# A minibinder against a Skermania DUF3558 protein

The starting design was an 83-residue minibinder modelled against the DUF3558 domain-containing protein of Skermania sp. ID1734.

Target sequence: MRRRLAVLSLAGVAAAISGCTGTSETGDVASGLAATSKPTTSLEAPAQNPPVSGPRMTFDPCLDVTNGFLQQAGLSEAKIKRWDFIGEPTSMLGCDYTTAEKTIMIRTGNDTYENQLVTDGALRHVKNTDLIKINGREGFIGPNRLGDEDCTAFLRTDYGYVVVNGGYRLSTNEVQRRGLDVCGEILRISTLIEPLLPR

Starting design: MRFEYELYDVEVEPEPGNEEARRKFQKLKKVVAEAYGGEVPDEVTDEAMEAFLAENPAAARALFFFLLETHEQYGFRLRIRKR

Predicted complex (target, then binder):
């Protein structure tokens, strides 16, 4: 990228906390105060060096997807919202893609894949025996317990996992009439994102 | 509704005025109770779920990660504060 970015190296910290100093980069100030997790509205990823417990998450669901992926997934015109949790004992980076017809939420986390299979599977009425391979990558998929119109896939990574979760923003009648299959859509999107994931 | 997980106080509620979120939030409480062996009355109050989660750390953990992954989908407001 541009060389000027090296200027930011240390910095960066400069305007740290003076708080609401009129800089349009006020987000930097807020993050200094938030040892606690807060949703963010910017696409910039949180720092992982000092505050992350566990392995670094080397995939960012907002920054590391490609325009090709977004187009093939039907997300090119999505409203994008980042939501991250940096904490203990694990962390999660998230990016929500909302279109008129569907919301797709992509998360990545550094808890173990096995813990997610046990923990999250219990709340989703998924058959944990519905293990799948997506381009050779281990994962599982199933509908969410809170609604038949939602589905979630988990994909293993070397630091933990990636989640592709989502559903249609259409009425049940419209989903039925159009023959839409939410888990088929989540599987399709998971297949599209899998090549972008680290090992 | 409020519960604790590890170092965090967690507050979650359906968006005010969102009837679908409120209905799904009631269902979420029942799903958690079912999955972790709690009592499952026709209506699980926030107070009952709070007490259940305080006694069942595995349930609190599962709910915590579920909310991190899905709260926007269901119109839940989620706040997390380090204790």
């Amino acid at each position: 990228m541009r060389r000027r970015l090296a200027v930011l190296s240390l910095a960066g910290v400069a305007a740290a906390i003076s708080g609401c100093t009129g800089t349009s980069e006020t987000g930097d100030v807020a993050s200094g105060l938030a040892a606690t997790s807060k949703p963010t509205t910017s696409l910039e990823a949180p720092a992982q060096n000092p505050p992350v417990s566990g392995p670094r998450m080397t995939f960012d669901p907002c920054l590391d997807v490609t325009n090709g992926f977004l187009q093939q997934a039907g997300l090119s015109e999505a409203k994008i919202k980042r939501w991250d949790f940096i904490g203990e004992p694990t962390s999660m980076l998230g990016c929500d893609y909302t279109t008129a017809e569907k919301t797709i939420m992509i998360r990545t986390g550094n808890d173990t894949y096995e813990n997610q299979l046990v923990t999250d599977g219990a709340l989703r009425h998924v058959k944990n025996t519905d293990l799948i391979k997506i381009n050779g990558r281990e994962g599982f998929i199933g509908p969410n317990r809170l609604g038949d119109e939602d589905c979630t896939a988990f994909l293993r990574t070397d630091y933990g996992y990636v989640v592709v979760n989502g559903g249609y923003r259409l009425s049940t009648n419209e989903v039925q009439r159009r023959g839409l299959d939410v888990c088929g859509e989540i599987l399709r999107i998971s297949t599209l994102i899998e090549p972008l994931l680290p090992r | 509704m409020r519960f604790e997980y590890e170092l965090y106080d967690v507050e979650v509620e359906p968006e005010p005025g969102n009837e679908e979120a409120r209905r799904k939030f009631q269902k979420l409480k029942k799903v958690v109770a079912e999955a972790y062996g709690g009592e499952v009355p026709d209506e699980v109050t926030d107070e009952a779920m709070e007490a259940f989660l305080a006694e069942n750390p595995a349930a609190a953990r599962a709910l915590f990660f579920f909310l991190l992954e899905t709260h926007e989908q269901y119109g839940f407001r989620l706040r997390i504060r380090k204790r």

The binder's third helix lay across the target's sheet, with Phe64 and Leu68 against target Phe85, and reached target Leu123 through Ala62 and Phe66. Binder Tyr8 and Ile80 also gathered around target Phe85, while the first helix covered target Ala122, Leu123, Arg145 and Leu146. All structures and binding outcomes here are predictions, with no measurements behind them.

## Round 1: R61F/F65Y

R61F/F65Y was about level with the start by the score. Binder position 61 exchanged a salt bridge with target Asp111 for packing against Thr119, while the new Tyr65 hydrogen-bonded to target Thr90 and met Met92. Gains and losses may have cancelled, and neither substitution was kept.

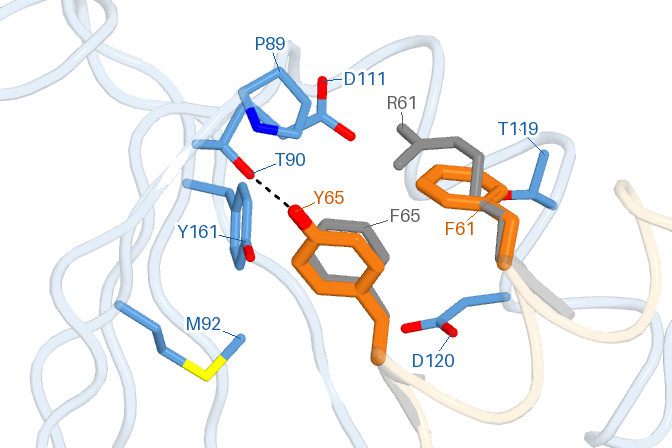
R61F/F65Y near target Thr90, Met92, Asp111 and Thr119, with old side chains gray, new ones orange and target residues blue. In every panel, a dashed line is a polar contact in that particular model; the text follows the consensus of the predictions, so the two can differ.

## Round 2: K27W/K82Q

The calculation was largely indifferent to K27W/K82Q. In a shifted pose, binder Trp27 still touched target Leu146 but lacked the lysine's hydrogen bond to the Arg145 backbone. Binder Gln82 only grazed target Ile86. The start remained the running best.

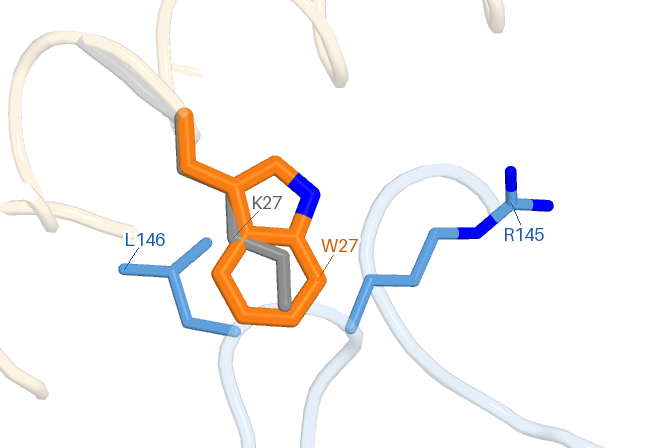
K27W beside target Arg145 and Leu146, with the old binder laid onto the new pose.

## Round 3: F66R/F76P

F66R/F76P was predicted to bind better and became the running best. Binder Phe66 had rested against target Leu123, Arg124 and Leu146. Arginine kept the Leu123 contact, formed a salt bridge with target Asp120 and hydrogen-bonded to the Asn144 backbone. Its long stem and charged tip probably suited this partly polar site, despite the nearby positive charge of target Arg124. Binder position 76 lost only a marginal contact.

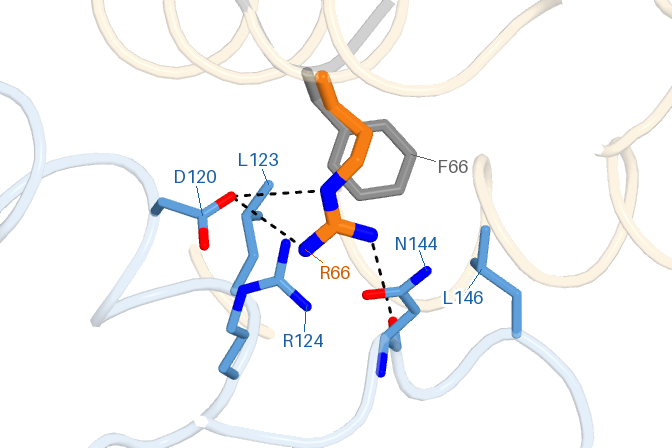
F66R among target Asp120, Leu123, Arg124, Asn144 and Leu146.

## Round 4: L68N/E69D

L68N/E69D was strongly disfavored by the calculation and was dropped. Binder Asn68 retained a backbone hydrogen bond to target Arg107 but lost the leucine's packing with Trp83, Phe85 and Met92. The shorter binder Asp69 no longer reached target Met92 or Phe154, yet stayed near the like charge of Asp120. Lost nonpolar contact was the likely cost.

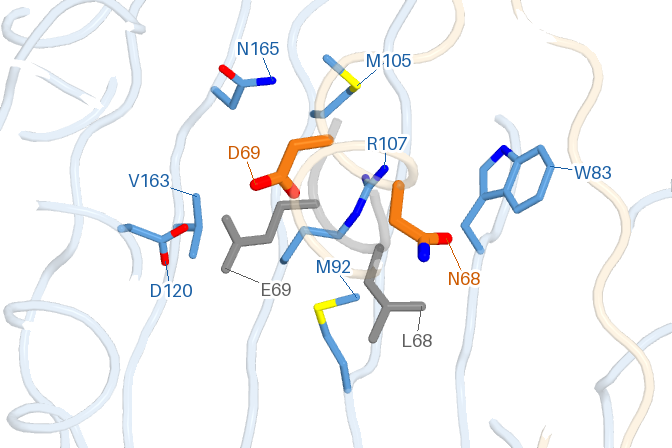
L68N/E69D with target Trp83, Met92, Arg107 and Asp120.

## Round 5: T70V/R79N

With T70V/R79N, the design was far less likely to bind, by the model, and was set aside. Binder Thr70 had only brushed the target, and Arg79, on the third strand, had no stable partner; their replacements made little contact either. The pose moved and binder Arg66 lost its bridge to target Asp120, suggesting an indirect effect.

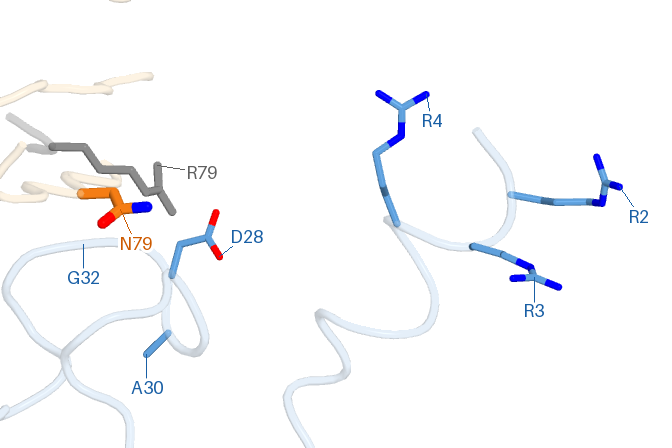
R79N near target Asp28, Ala30 and Gly32.

## Round 6: R79E/I80L

R79E/I80L proved far inferior by the score and was not kept. Local contacts did not explain this: binder position 79 remained unengaged, and Leu80 met target Phe85 as isoleucine had. Farther away, the bridge from binder Arg66 to target Asp120 disappeared again, as did contact between binder Glu69 and target Phe154.

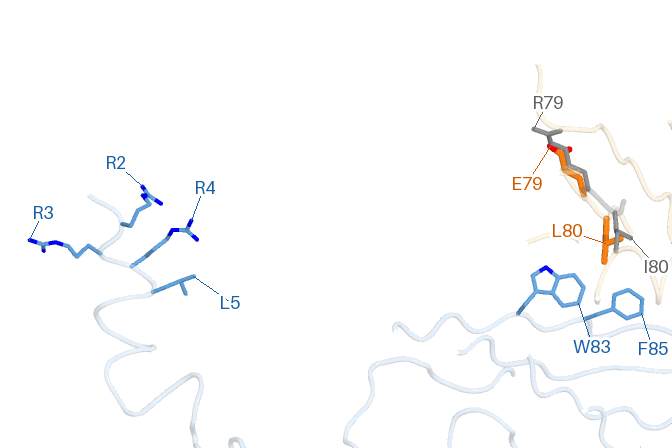
R79E/I80L with target Arg4, Leu5, Trp83 and Phe85.

## Round 7: E34H/A35I

The calculation heavily disfavored E34H/A35I. On the binder's first helix, His34 gave up the glutamate's salt bridge with target Arg145. Binder Ile35 kept the alanine's contacts with target Ala122 and Leu123 and added Arg145, but its bulk may have displaced the binder, whose Ala62 left target Leu123. The running best stood.

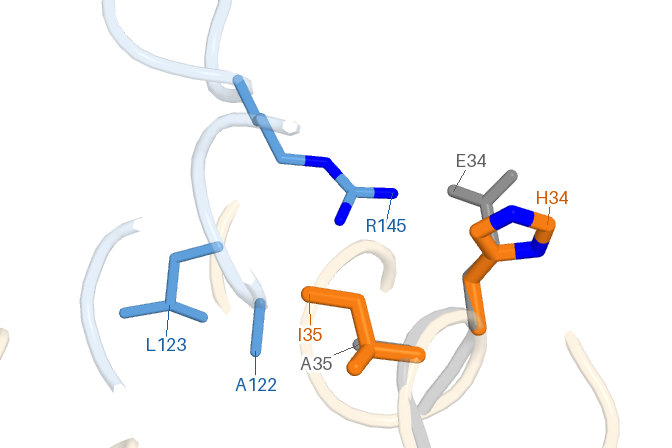
E34H/A35I beside target Ala122, Leu123 and Arg145, with the old binder superimposed on the new pose.

## Round 8: R61Y/I80D

R61Y/I80D was predicted to bind much worse and was discarded. Binder Tyr61 replaced the salt bridge to target Asp111 with hydrogen bonds to Asp111 and Gln116, while binder Asp80 lost touch with target Phe85. Since an aromatic residue at 61 had been tolerated in round 1, putting a charge in place of nonpolar Ile80 seemed the likelier cause.

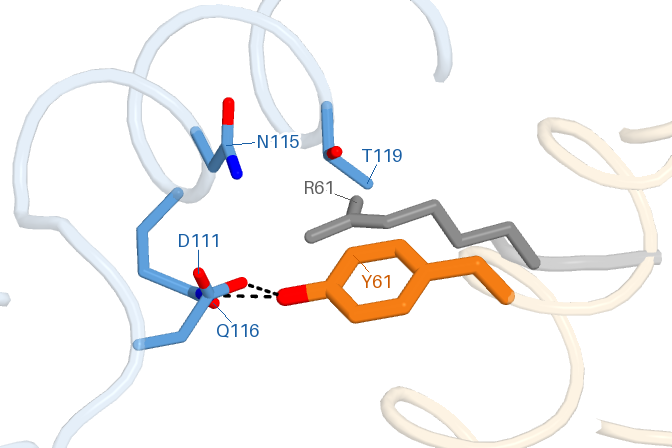
R61Y among target Asp111, Asn115, Gln116 and Thr119.

## Round 9: E11Q/A35R

By the model, E11Q/A35R made binding far less likely, so neither was retained. Binder position 11 had no lasting contact in either form. Binder Ala35 had nestled against target Ala122 and Leu123, whereas arginine merely skimmed Arg124 and His125 in a shifted pose. A long cation probably fitted poorly in this close approach between helices.

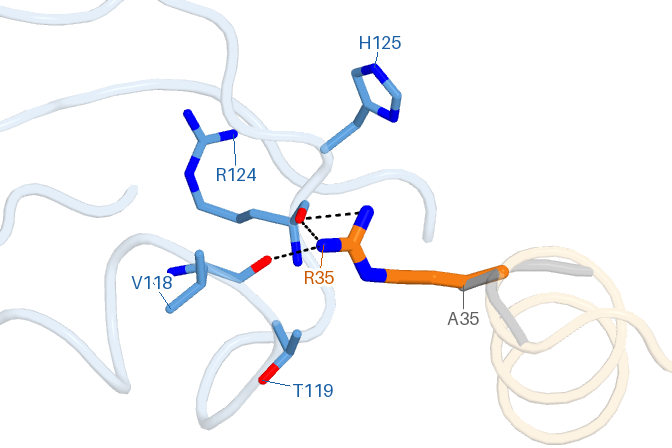
A35R near target Arg124 and His125, with the old binder laid onto the new pose.

## Round 10: P76F/R79T

P76F/R79T was favored by the calculation and became the running best, restoring the original Phe76. Neither binder position held the target steadily before or after, so direct contacts offered no explanation. The pose shifted, however: binder Tyr36 gained a hydrogen bond to the target Thr119 backbone and contact with Leu123, and binder Ala62 reached target Thr119. Closer seating on that helix may have helped.

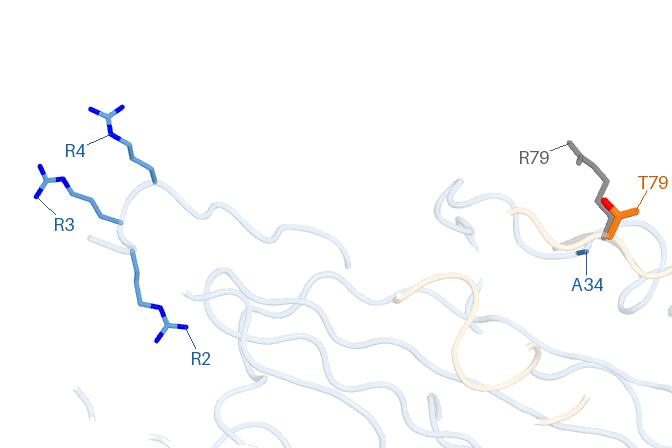
R79T with target Arg2, Arg3, Arg4 and Ala34.

## Round 11: Y5V/Y8R

Y5V/Y8R was greatly inferior by the score and went no further. Binder Arg8 still lay against target Phe85 but lacked the tyrosine's hydrogen bond to the Glu88 backbone. Binder position 5 lost a faint contact with target Pro89, and binder Leu7 left target Glu88. The hold on this target loop appeared to loosen.

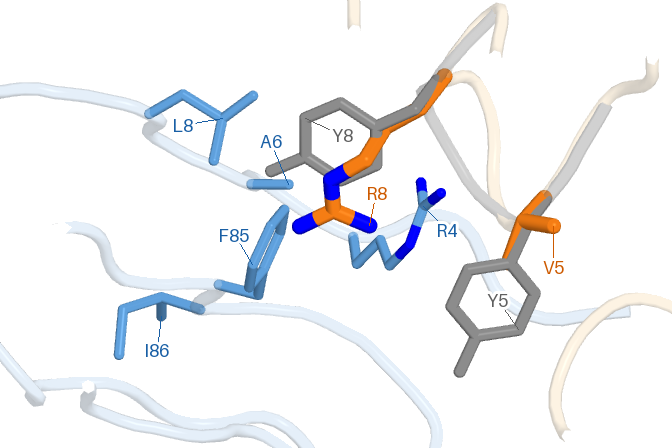
Y5V/Y8R near target Phe85 and Ile86, with the old binder superimposed on the new pose.

## Round 12: E6P/R66F

Much worse binding was predicted for E6P/R66F, leaving the running best unchanged. Binder Phe66 recovered its original packing but surrendered the polar bonds to target Asp120 and Asn144. This agreed with round 3, although binder Pro6 also lost the glutamate's contact with target Pro89 and could have shared the blame.

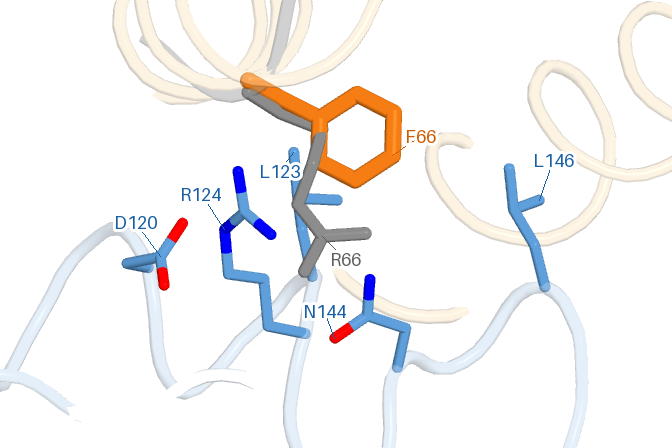
R66F among target Asp120, Leu123, Arg124, Asn144 and Leu146.

## Round 13: E69H/E72P

E69H/E72P was superior by the score and was carried forward. Binder Glu69 had touched target Met92 and Phe154 while lying near Asp120. Histidine instead fitted against target Arg107, Phe154, Tyr161 and Val163, hydrogen-bonding to Tyr161. Binder Pro72 gave up a salt bridge with target Lys81 but removed a negative charge near Asp96. Reduced repulsion and the ring's fit may both have contributed.

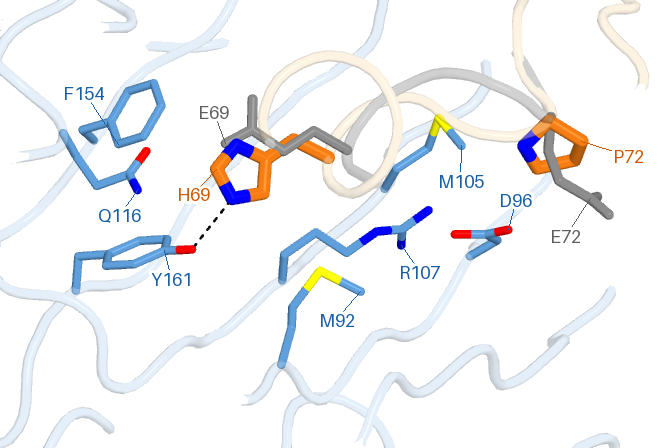
E69H/E72P with target Asp96, Arg107, Phe154 and Tyr161.

## Round 14: L28N/R66Q

L28N/R66Q was sharply disfavored by the calculation and was dropped. Binder Gln66 kept contact with target Leu123 but bonded to neither Asp120 nor Asn144, suggesting that polarity could not replace arginine's charge and reach. Binder Asn28 still met target Leu146, though an amide was presumably a poorer partner than leucine.

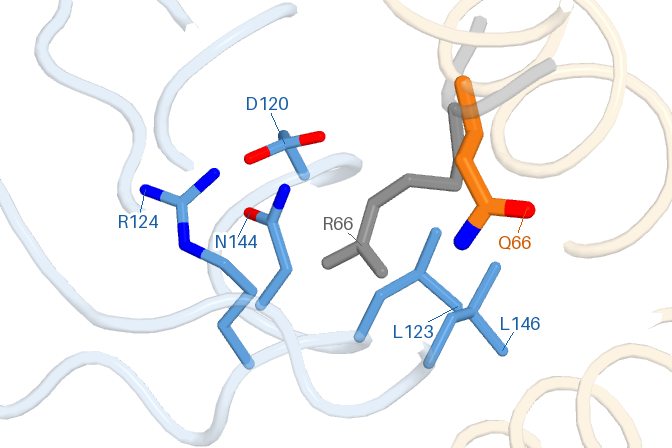
R66Q beside target Asp120, Leu123 and Asn144.

## Round 15: V31L/H69R

The V31L/H69R design was less likely to bind, by the model, and was not adopted. Binder position 31 moved from target Leu123 to Arg145 and Leu146. Binder Arg69 lost the hydrogen bond to target Tyr161 and paired with Asp120 near the like-charged Arg124, while binder Arg66 lost its own bridge. The binder's two arginines may have competed for that carboxylate.

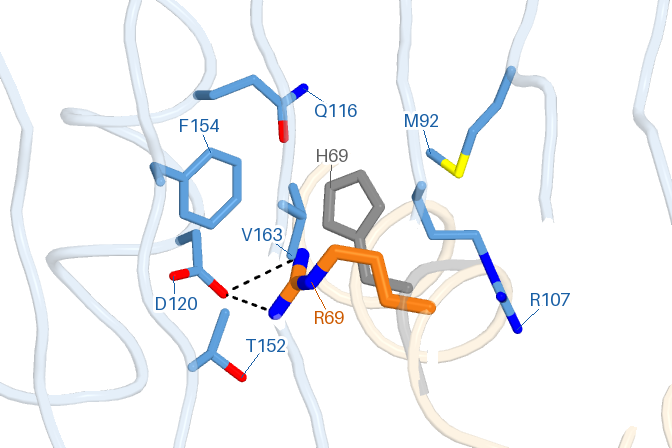
H69R near target Met92, Asp120, Phe154 and Val163, with the old binder laid onto the new pose.

## Round 16: L68M/H69T

L68M/H69T was predicted to bind about as well as the running best, which stayed in place. Binder Met68 preserved the leucine's contacts and added target Trp83. Binder Thr69 touched target Met92 and Val163 without bonding to Tyr161. Either methionine compensated, or a small neutral residue at 69 sufficed.

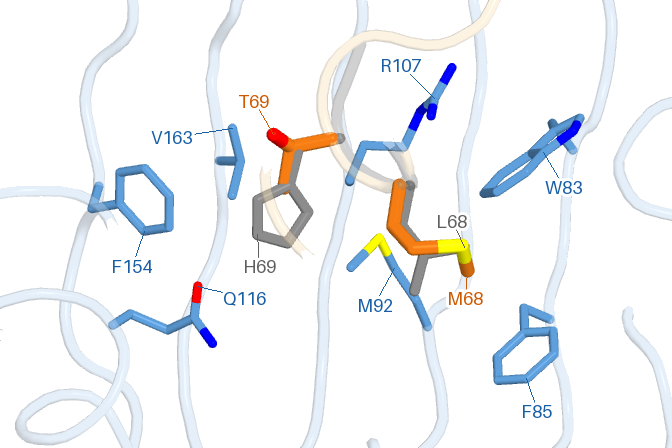
L68M/H69T with target Trp83, Phe85, Met92 and Val163.

## Round 17: A62F/L68M

The calculation disfavored A62F/L68M, and the pair was not kept. Binder Met68 made the same contacts as in round 16, directing suspicion toward Phe62. That ring retained the alanine's contact with target Thr119 but lost Leu123, and binder Lys24 parted from target Leu146. The space probably suited a smaller side chain.

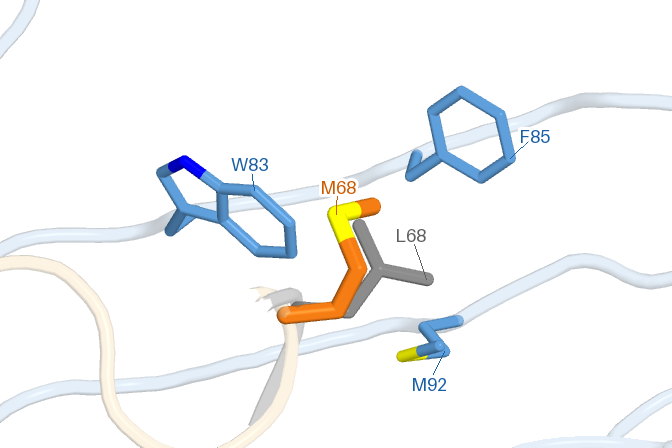
L68M beside target Trp83, Phe85 and Met92.

## The design with F66R/E69H/E72P/R79T

The overall best design emerged from round 13. It was predicted to bind far better than the start, with a confidently modelled interface.

Final design: MRFEYELYDVEVEPEPGNEEARRKFQKLKKVVAEAYGGEVPDEVTDEAMEAFLAENPAAARALFFRLLHTHPQYGFRLTIRKR

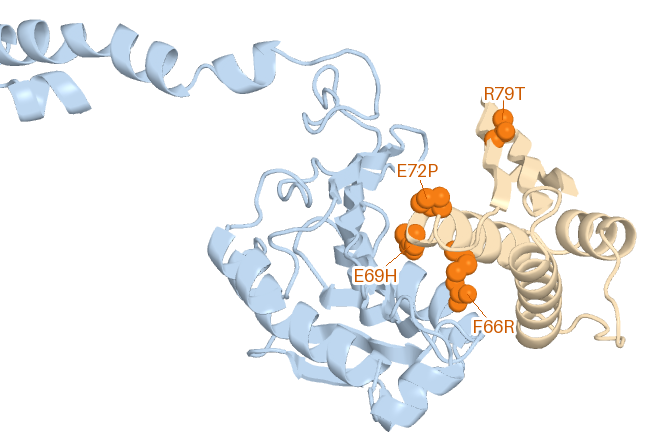
The whole final complex, with the target pale blue, the binder pale orange and the side chains of F66R/E69H/E72P/R79T as orange spheres.

## What the target wants from a binder

Because substitutions came in pairs, individual preferences remain inferences. The predictions most consistently favored arginine at binder position 66, lying along target Leu123 and reaching Asp120 and the Asn144 backbone. They also favored replacing the acids at binder 69 and 72 with histidine and proline; threonine at 69 was comparable alongside Met68. Binder Thr79 had no evident contact role.

Around target Phe85 and Met92, the favored designs supplied nonpolar cover from binder Phe64, Leu68 and Ile80, with Tyr8 also bonding to the target Glu88 backbone. Against the target helix bearing Leu123, they kept small side chains at binder 35 and 62, supported by Val31 and Tyr36. Binder Leu28 covered target Leu146, and binder Glu34 paired with target Arg145.

The predictions argued against bulk at binder 35 or 62, polar replacements at 28, 68 or 80, a competing arginine at 69, and changes, even distant ones, that separated binder Arg66 from target Asp120.